The target is an FeS cluster biogenesis domain-containing protein.

Target sequence: MTQTTTAPGIQLTETALKHVLMLREQQGQDLWLRVGVRQGGCSGMSYMMDFDRPDNVSEHDEVFDYEGGFKIICDRKSMLYLYGLVLDYSNAMIGGGFQFTNPNANQTCGCGKSFGV

Starting binder sequence: SPYSAEERRRLRRIRRRFMRLLRRVSPELAREVKLMFNNMVRIAPIEGLEEFVNEVEQAIEEYQQQQQNGGMSEDDLLELILDIFFRIMRRQ

Predicted starting complex, target first:
């Protein structure tokens, strides 16, 4: 069973979806975006993002569907820290790029790439 | 909380029961299950939260019955609780 971008799991703004689809086209392969967390960084947890092959999805992953057949993969333990994440993209020349709004975070590093819970 | 006044009273009872359950597992597992609970309080209706706590209790009881036989690890328990959590959350 799959859910749309309006599902409560991981949400993409229109700007983020457009940007991810552009990056996927540059890869030349039918890839999905893997999002996760690892321990580390200035606030204790770091966001991880990379394109991944559909073949690498396992029973330990959650999969979310978006417009255009695009999918996000997130391992189930990472989802505990990321549920309700809103992923946005900014074109700003300073501080631009992917933006993480995470309802599970009690504090966020100044760069926005690390958080504490 | 998105809950009404009556639901907040119900939430307090559910939370007390839940916290008692967490004392029956390791601190590491308790932390992760608490994250699941906190996500549900934010997103799920109170009935979903109660269902989660009921099923977690059953999972912990099964785990404890099997501990003496070495048949179920805490990793196995976590996977079972994750199954419960995501099943309920997908309905939201």
């Amino acid at each position: 069973m799959t859910q749309t971008t309006t599902a409560p799991g991981i949400q993409l703004t229109e700007t983020a979806l457009k940007h991810v689809l552009m990056l996927r086209e540059q890869q030349g392969q039918d890839l999905w975006l893997r999002v996760g967390v690892r321990q580390g960084g200035c606030s204790g947890m770091s966001y991880m993002m990379d394109f991944d092959r559909p073949d690498n999805v396992s029973e330990h992953d959650e999969v979310f569907d978006y417009e255009g057949g695009f999918k996000i993969i997130c391992d189930r333990k990472s989802m505990l820290y990321l549920y309700g994440l809103v992923l946005d993209y900014s074109n700003a020349m300073i501080g631009g790029g992917f933006q993480f709004t995470n309802p599970n975070a009690n504090q966020t590093c100044g760069c926005g790439k690390s958080f504490g819970v | 909380s998105p809950y009404s006044a009556e639901e907040r009273r119900r939430l307090r009872r559910i939370r007390r029961r839940f916290m008692r359950l967490l004392r029956r597992v390791s601190p590491e597992l308790a932390r992760e299950v608490k994250l699941m609970f906190n996500n549900m309080v934010r997103i799920a209706p109170i009935e979903g939260l109660e269902e989660f706590v009921n099923e977690v209790e059953q999972a912990i009881e099964e785990y404890q019955q099997q501990q003496q036989n070495g048949g179920m690890s805490e990793d196995d328990l976590l996977e079972l609780i994750l199954d419960i959590f995501f099943r309920i959350m997908r309905r939201q």

All structures and binding outcomes described here are computational estimates, and none has been measured.

The first candidate is R31Q/L35E/F85L. In the starting binder, L35 rests against the target's L80 and Y81, F85 lies on the target's L80 and Y83, and R31 has no lasting contact. The set is predicted to impair binding severely, so the starting sequence remains the working design. The candidate cannot be placed reliably on the target. A charge at 35 and a smaller side chain at 85 could both weaken the nonpolar cover over target L80, but their effects cannot be separated.

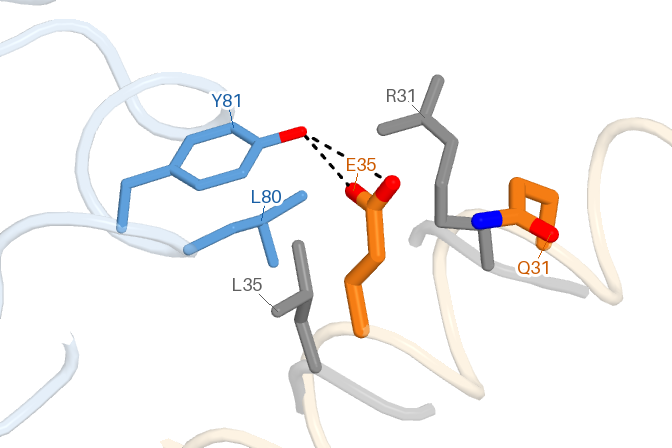
Binder mutations L35E and R31Q near target L80 and Y81, with old side chains in gray, new ones in orange and target residues in blue. Each close-up shows one of several predicted models, with close polar atoms joined by dashes; the description keeps to bonds found in a majority of the models.

R42H changes an arginine on the binder's second helix that hydrogen-bonds to the target's N104 and Y83 backbone and leans on its P103. The predicted effect is strongly negative, and R42 stays. Histidine holds none of these contacts, and binder F85 also leaves target L80. Arginine's length and spread of hydrogen-bond donors probably let it span target loops that the shorter histidine cannot reach.

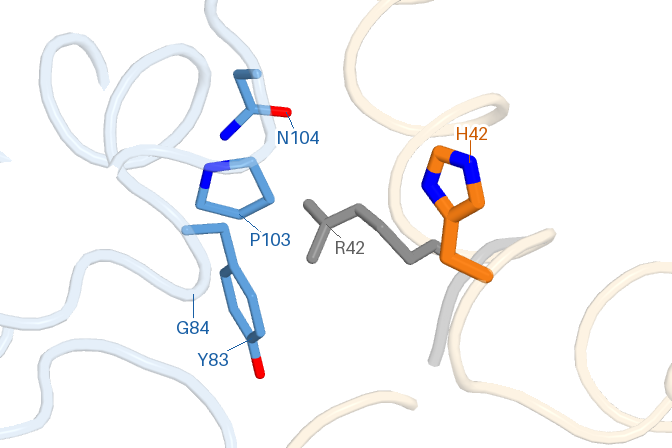
Binder mutation R42H with target Y83, G84, P103 and N104.

Next comes R31E/E32V/F85Y. Binder R31 has no stable partner, E32 only grazes the target's K77 and L80, and F85 sits against its L80 and Y83. This candidate is predicted to bind far worse and is dropped. With no trustworthy arrangement of the complex, there are no new contacts to read. A hydroxyl at 85 may suit its nonpolar surroundings poorly, though either of the other mutations could contribute.

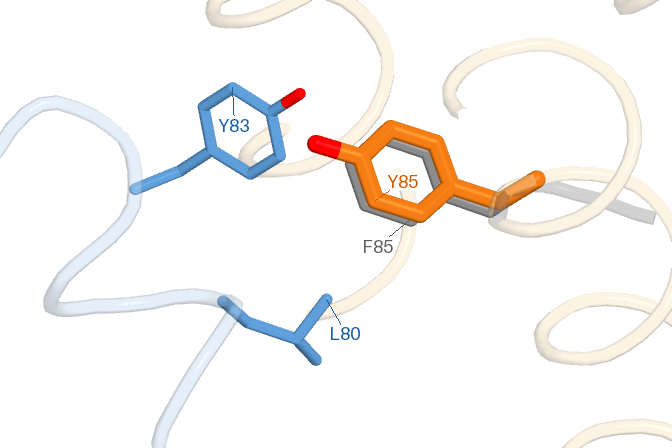
Binder mutation F85Y with target L80 and Y83.

E32Y alters only the second-helix glutamate that brushes the target's K77 and L80. It is predicted to improve binding and enters the working design. The tyrosine packs against both target residues. Although glutamate might seem the natural neighbor for a lysine, a broad ring can lie along the lysine's hydrocarbon stem and cover the leucine too, which likely explains the gain.

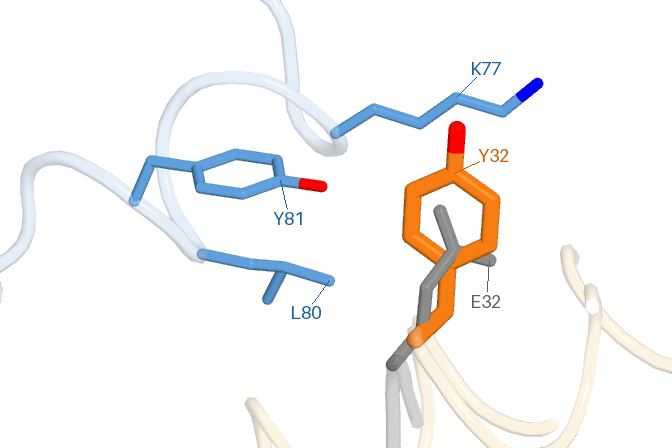
Binder mutation E32Y with target K77, L80 and Y81.

F85Y now appears alone, adding a hydroxyl to the fourth-helix ring that contacts the target's L80 and Y83. The predicted effect is negative, so F85 is retained. Tyrosine still touches target L80, but both it and the neighboring binder F86 lose contact with target Y83. The site seems to have little room for an extra polar group, which may push both rings out of position.

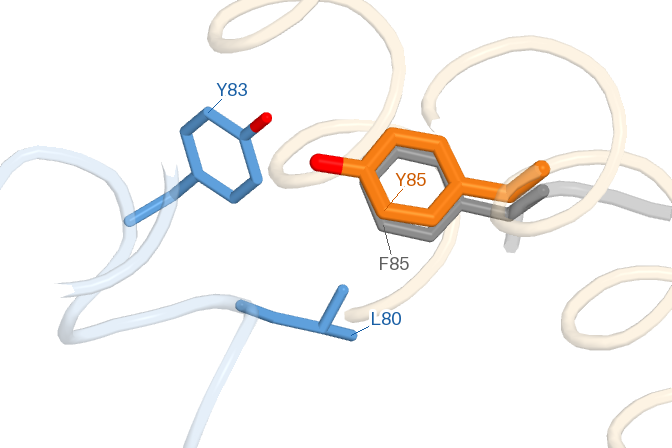
Binder mutation F85Y with target L80 and Y83.

L11A/E55R/D75E changes residues on the binder's first, third and fourth helices, none in regular contact with the target. Predicted binding is about the same, and the mutations are not carried forward. The longer E75 reaches a salt bridge with target K77, while a hydrogen bond from binder R31 to target Y81, never a dependable contact, disappears. An exposed ion pair competes with water, which may be why the new one brings no evident gain.

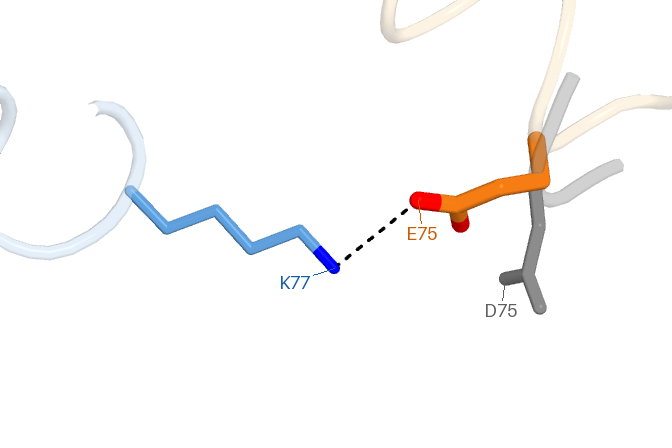
Binder mutation D75E with target K77.

In L35W/M36D/L78M, the original L35 contacts the target's L80 and Y81, M36 contacts its L80, and L78 just skims its K77. The combination is predicted to impair binding sharply and is discarded. No reliable bound structure emerges. Tryptophan may crowd position 35, and aspartate would put a charge against the target's leucine; either is a plausible cause.

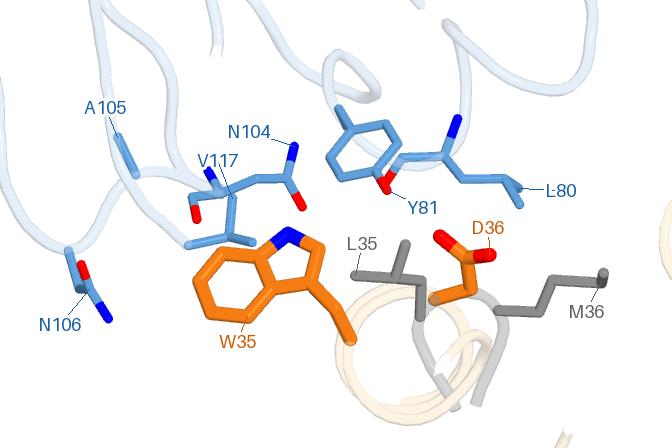
Binder mutations L35W and M36D, laid onto the earlier design's pose, with target L80, Y81, N104, A105, N106 and V117.

The next candidate is S1P/I43F/L82M. Binder S1 has no target partner, I43 touches the target's Y83, and L82 packs against its R76 and L80 while accepting a backbone hydrogen bond from R76. The candidate is predicted to bind better and becomes the working design.

F43 extends across target Y83, G84 and P103, and M82 keeps leucine's contacts while adding target K77. Binder N39 gains packing with target Y83 and a hydrogen bond to N104, and binder F86 reaches target L80, although binder R42 gives up its bond to the target's Y83 backbone. Fuller packing at 43 and 82 is the likely benefit, since P1 makes no contact, but no single mutation can be credited.

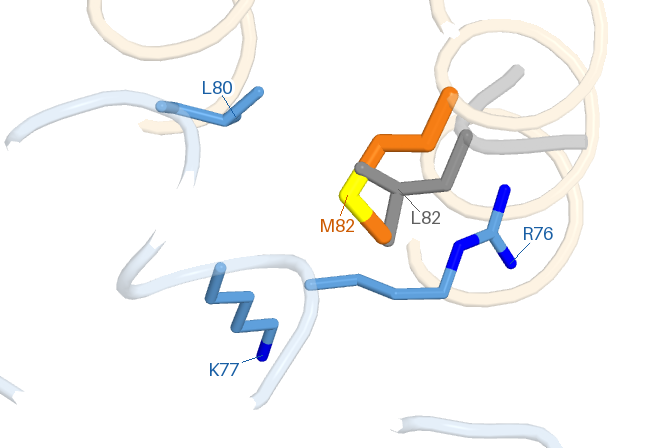
Binder mutation L82M with target R76, K77 and L80.

L35F/D83F/R90H replaces the binder leucine lying on the target's L80 and Y81, along with D83 and R90, which form salt bridges to the target's R76 and E62, respectively. The predicted effect is large and negative, leaving the working design as it is. F35 touches target Y81 and V117 but not L80, while F83 and H90 find no lasting partners. Binder E79 and M82 also lose their polar links to target R76. Removing the charge pairs probably loosens the fourth helix, though the shift at 35 may matter too.

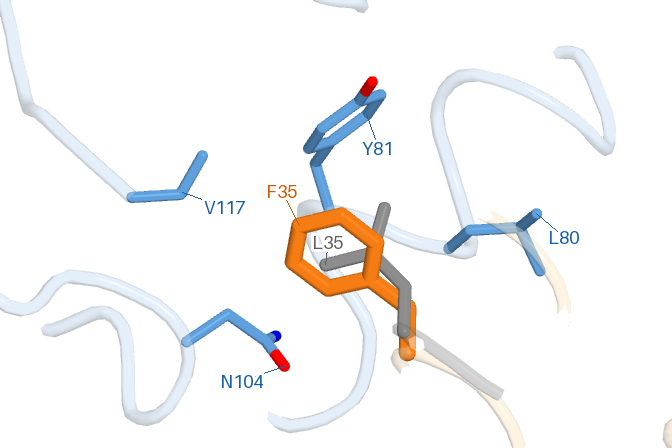
Binder mutation L35F with target L80, Y81, N104 and V117.

F43L exchanges the binder ring spanning the target's Y83, G84 and P103 for a branched aliphatic side chain. This is predicted to impair binding, and F43 remains. Leucine reaches only target Y83, and binder N39 stops packing against that tyrosine. Hydrophobicity alone appears insufficient here, and the ring's breadth is probably what connects the two target loops.

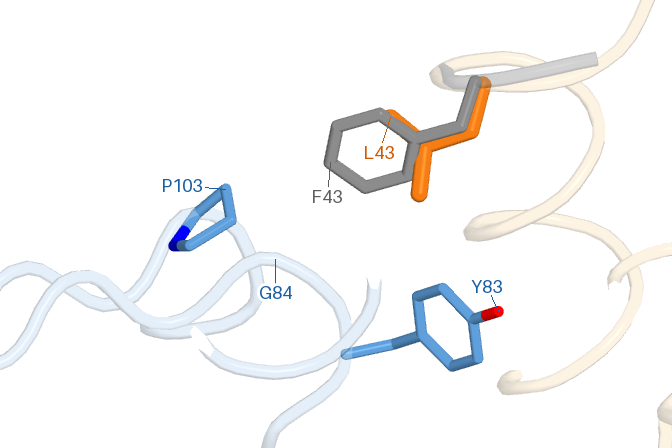
Binder mutation F43L with target Y83, G84 and P103.

M82H changes the binder methionine that lies across the target's R76, K77 and L80 and bonds to R76 through its backbone. The candidate is predicted to bind much worse and is set aside. Histidine keeps only the packing on target R76. The salt bridge from binder E79 breaks, and binder R90 comes close to the like-charged target R76. Farther off, binder N39 and F43 lose target N104 and P103, respectively. A rigid, polar ring seems to fit poorly enough to disturb both contacting helices.

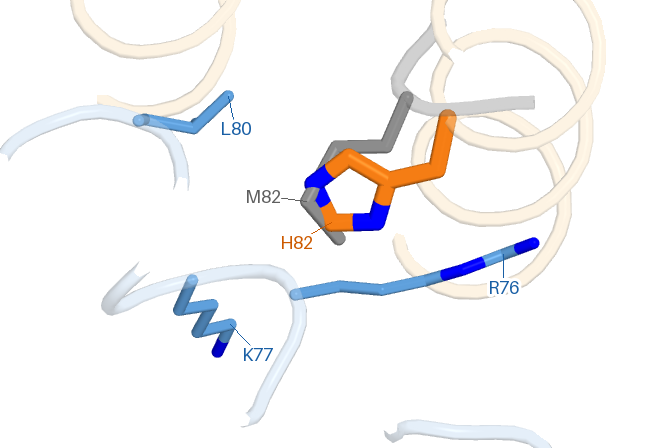
Binder mutation M82H with target R76, K77 and L80.

With M36K, a charged side chain replaces the second-helix methionine resting on the target's L80. The predicted effect is markedly negative, so M36 is kept. The lysine still touches target L80 and hydrogen-bonds to the backbone of target M79 and L80, and binder Y32, L78 and M82 pick up contacts as well. However, binder L35 loses target L80 and Y81, and binder N39 loses its bond to the L80 backbone. Satisfying the lysine's charge apparently rearranges the interface at a cost the new bonds do not repay.

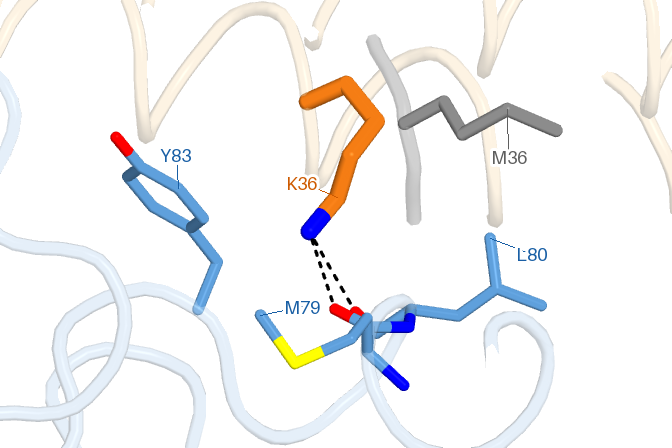
Binder mutation M36K with target M79, L80 and Y83.

M89W enlarges a fourth-helix residue that packs against the target's Y83. It is predicted to impair binding greatly and is not adopted. Tryptophan keeps that packing, hydrogen-bonds to the same tyrosine and reaches target A7. Meanwhile, binder Y32 loses target L80, N39 loses target N104, and F43 loses target P103. The bulky ring may lever the second helix out of place, trading a broad fit for local contacts.

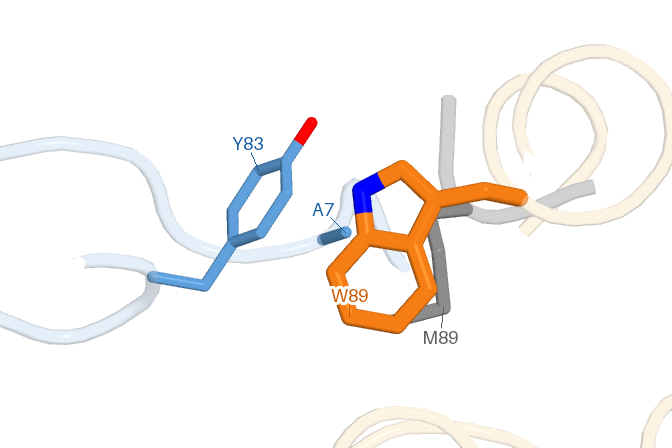
Binder mutation M89W with target A7 and Y83.

E79Q removes the charge from a binder glutamate paired with the target's R76. The predicted effect is essentially neutral, and the working design keeps E79. Glutamine makes only glancing contact with target H60 and R76. This salt bridge looks dispensable, perhaps because binder D83 also pairs with that arginine.

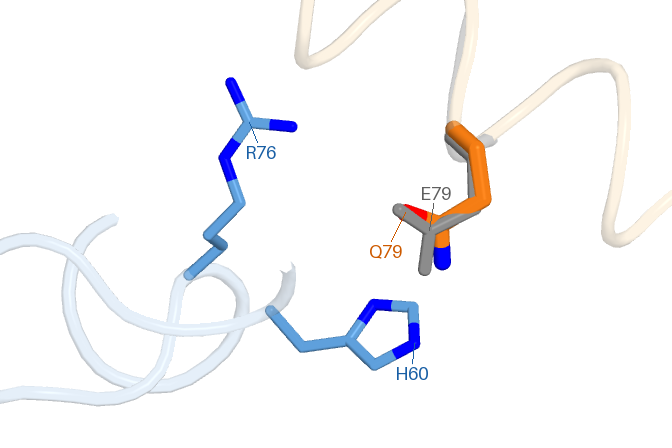
Binder mutation E79Q with target H60 and R76.

E6A trims a glutamate on the binder's first helix that has no consistent target contact. The candidate is predicted to bind about as well as the working design and does not replace it. Alanine makes no contact either, and it is readily accommodated in helices, so little change is reasonable.

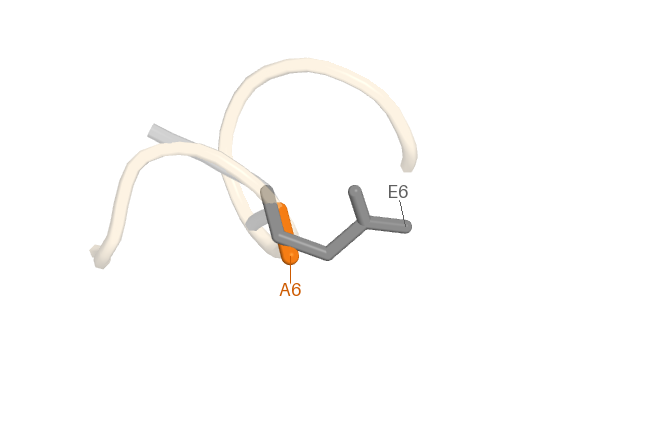
Binder mutation E6A, with no target residue close enough to be drawn.

N39H substitutes a binder asparagine that hydrogen-bonds to the target's L80 backbone and N104 while touching its Y83. The mutation is predicted to impair binding, so N39 stays. Histidine reproduces all of these interactions, yet binder F43 leaves target P103, and binder F85 and F86 leave target L80. The larger ring may hold the surfaces slightly apart, preserving its own bonds at its neighbors' expense.

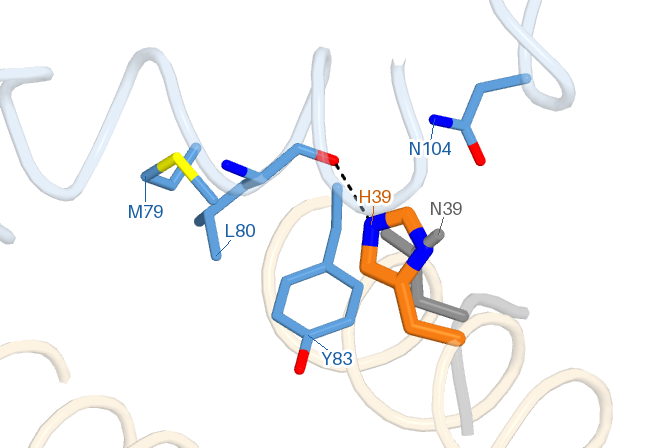
Binder mutation N39H with target M79, L80, Y83 and N104.

M82K returns to the binder methionine covering the target's R76, K77 and L80. The predicted effect is negative, and methionine is retained. Lysine touches only target L80; the backbone bond to target R76 goes, as does binder E79's salt bridge. Lysine is similarly flexible, but its charge is probably unwelcome beside two basic target residues. Together with the histidine result, this suggests a need for a nonpolar side chain.

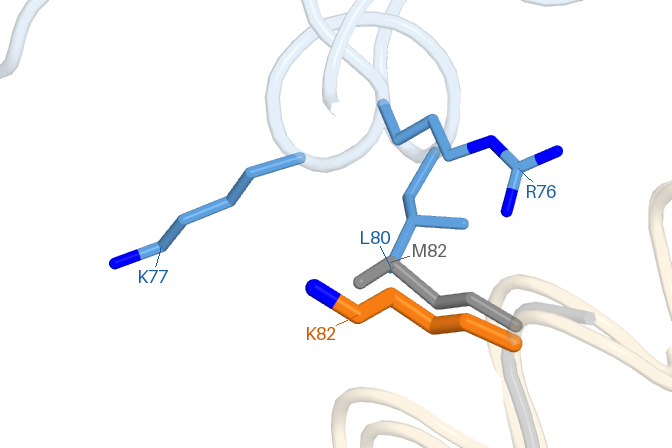
Binder mutation M82K with target R76, K77 and L80.

Y32D/R42L/F86I involves both contacting helices of the binder. Y32 lies on the target's K77 and L80, R42 engages its P103 and N104, and F86 spreads over its E62, R76, M79 and L80. The candidate is predicted to bind far worse and is left behind. D32 retains only target L80, L42 only P103, and I86 only E62. Binder L35 and N39 shift from target L80 toward V117 and the Y83 backbone, respectively, and binder M89 gains a backbone bond to target Y83 as M82 loses its own to R76. The shorter side chains likely let the binder slip, though their individual shares are unknown.

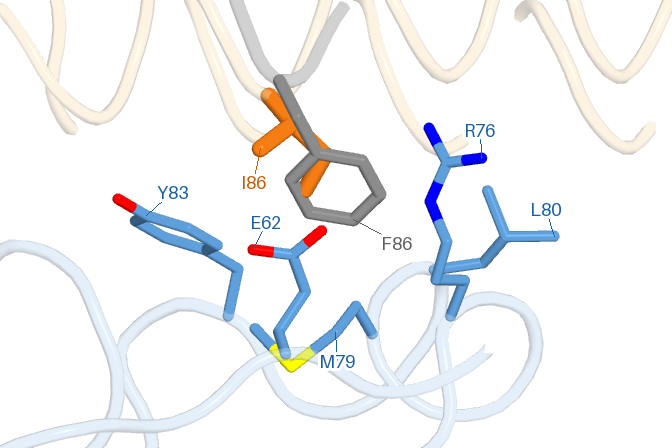
Binder mutation F86I with target E62, R76, M79, L80 and Y83.

E6A/R31L/V33A changes binder residues on the first and second helices that have no steady hold on the target. Predicted binding is largely unchanged, and the mutations are not taken up. L31 lightly brushes target Y81, while both alanines remain out of contact. This tolerance hints that the other mutations accompanying R31Q and R31E caused those earlier losses.

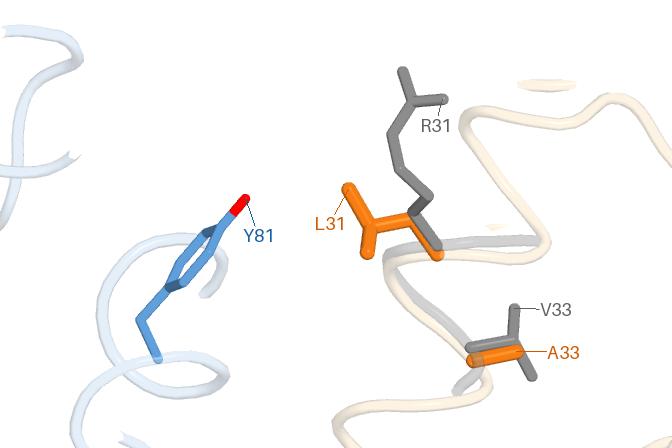
Binder mutations R31L and V33A with target Y81.

The best design overall carries S1P/E32Y/I43F/L82M. It is predicted to bind better than the starting binder, and its interface is modelled with confidence.

Final binder sequence: PPYSAEERRRLRRIRRRFMRLLRRVSPELARYVKLMFNNMVRFAPIEGLEEFVNEVEQAIEEYQQQQQNGGMSEDDLLELIMDIFFRIMRRQ

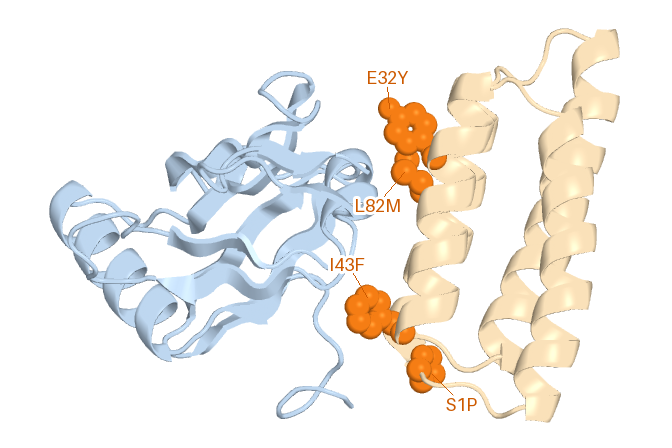
The final complex, with the target in pale blue, the binder in pale orange and side chains that differ from the start as orange spheres.

The predictions favor a binder whose second and fourth helices enclose the target's L80 and Y83 in closely fitted, mostly nonpolar side chains. Around target L80, that means an aromatic ring at binder position 32, leucine at 35, methionine at 36, a pliable nonpolar residue such as methionine at 82, and phenylalanine at 85 and 86. Toward target Y83, they favor phenylalanine at 43, which also reaches target G84 and P103, and methionine at 89. Support for L35 and F86 is less direct, since they change only alongside other residues.

The preferred polar contacts come from a compact asparagine at binder position 39 and a long arginine at 42, both bonding to target N104. Binder D83 and R90 complement target R76 and E62 and are prudent to keep, although neither is tested alone. The charge at binder position 79 appears optional, and an added salt bridge from 75 shows no predicted benefit.

The substitutions to avoid are lysine at binder positions 36 and 82, histidine at 39, 42 and 82, leucine at 43, tyrosine at 85 and tryptophan at 89. On this target, the predictions favor added contact only where it leaves the surrounding packing intact.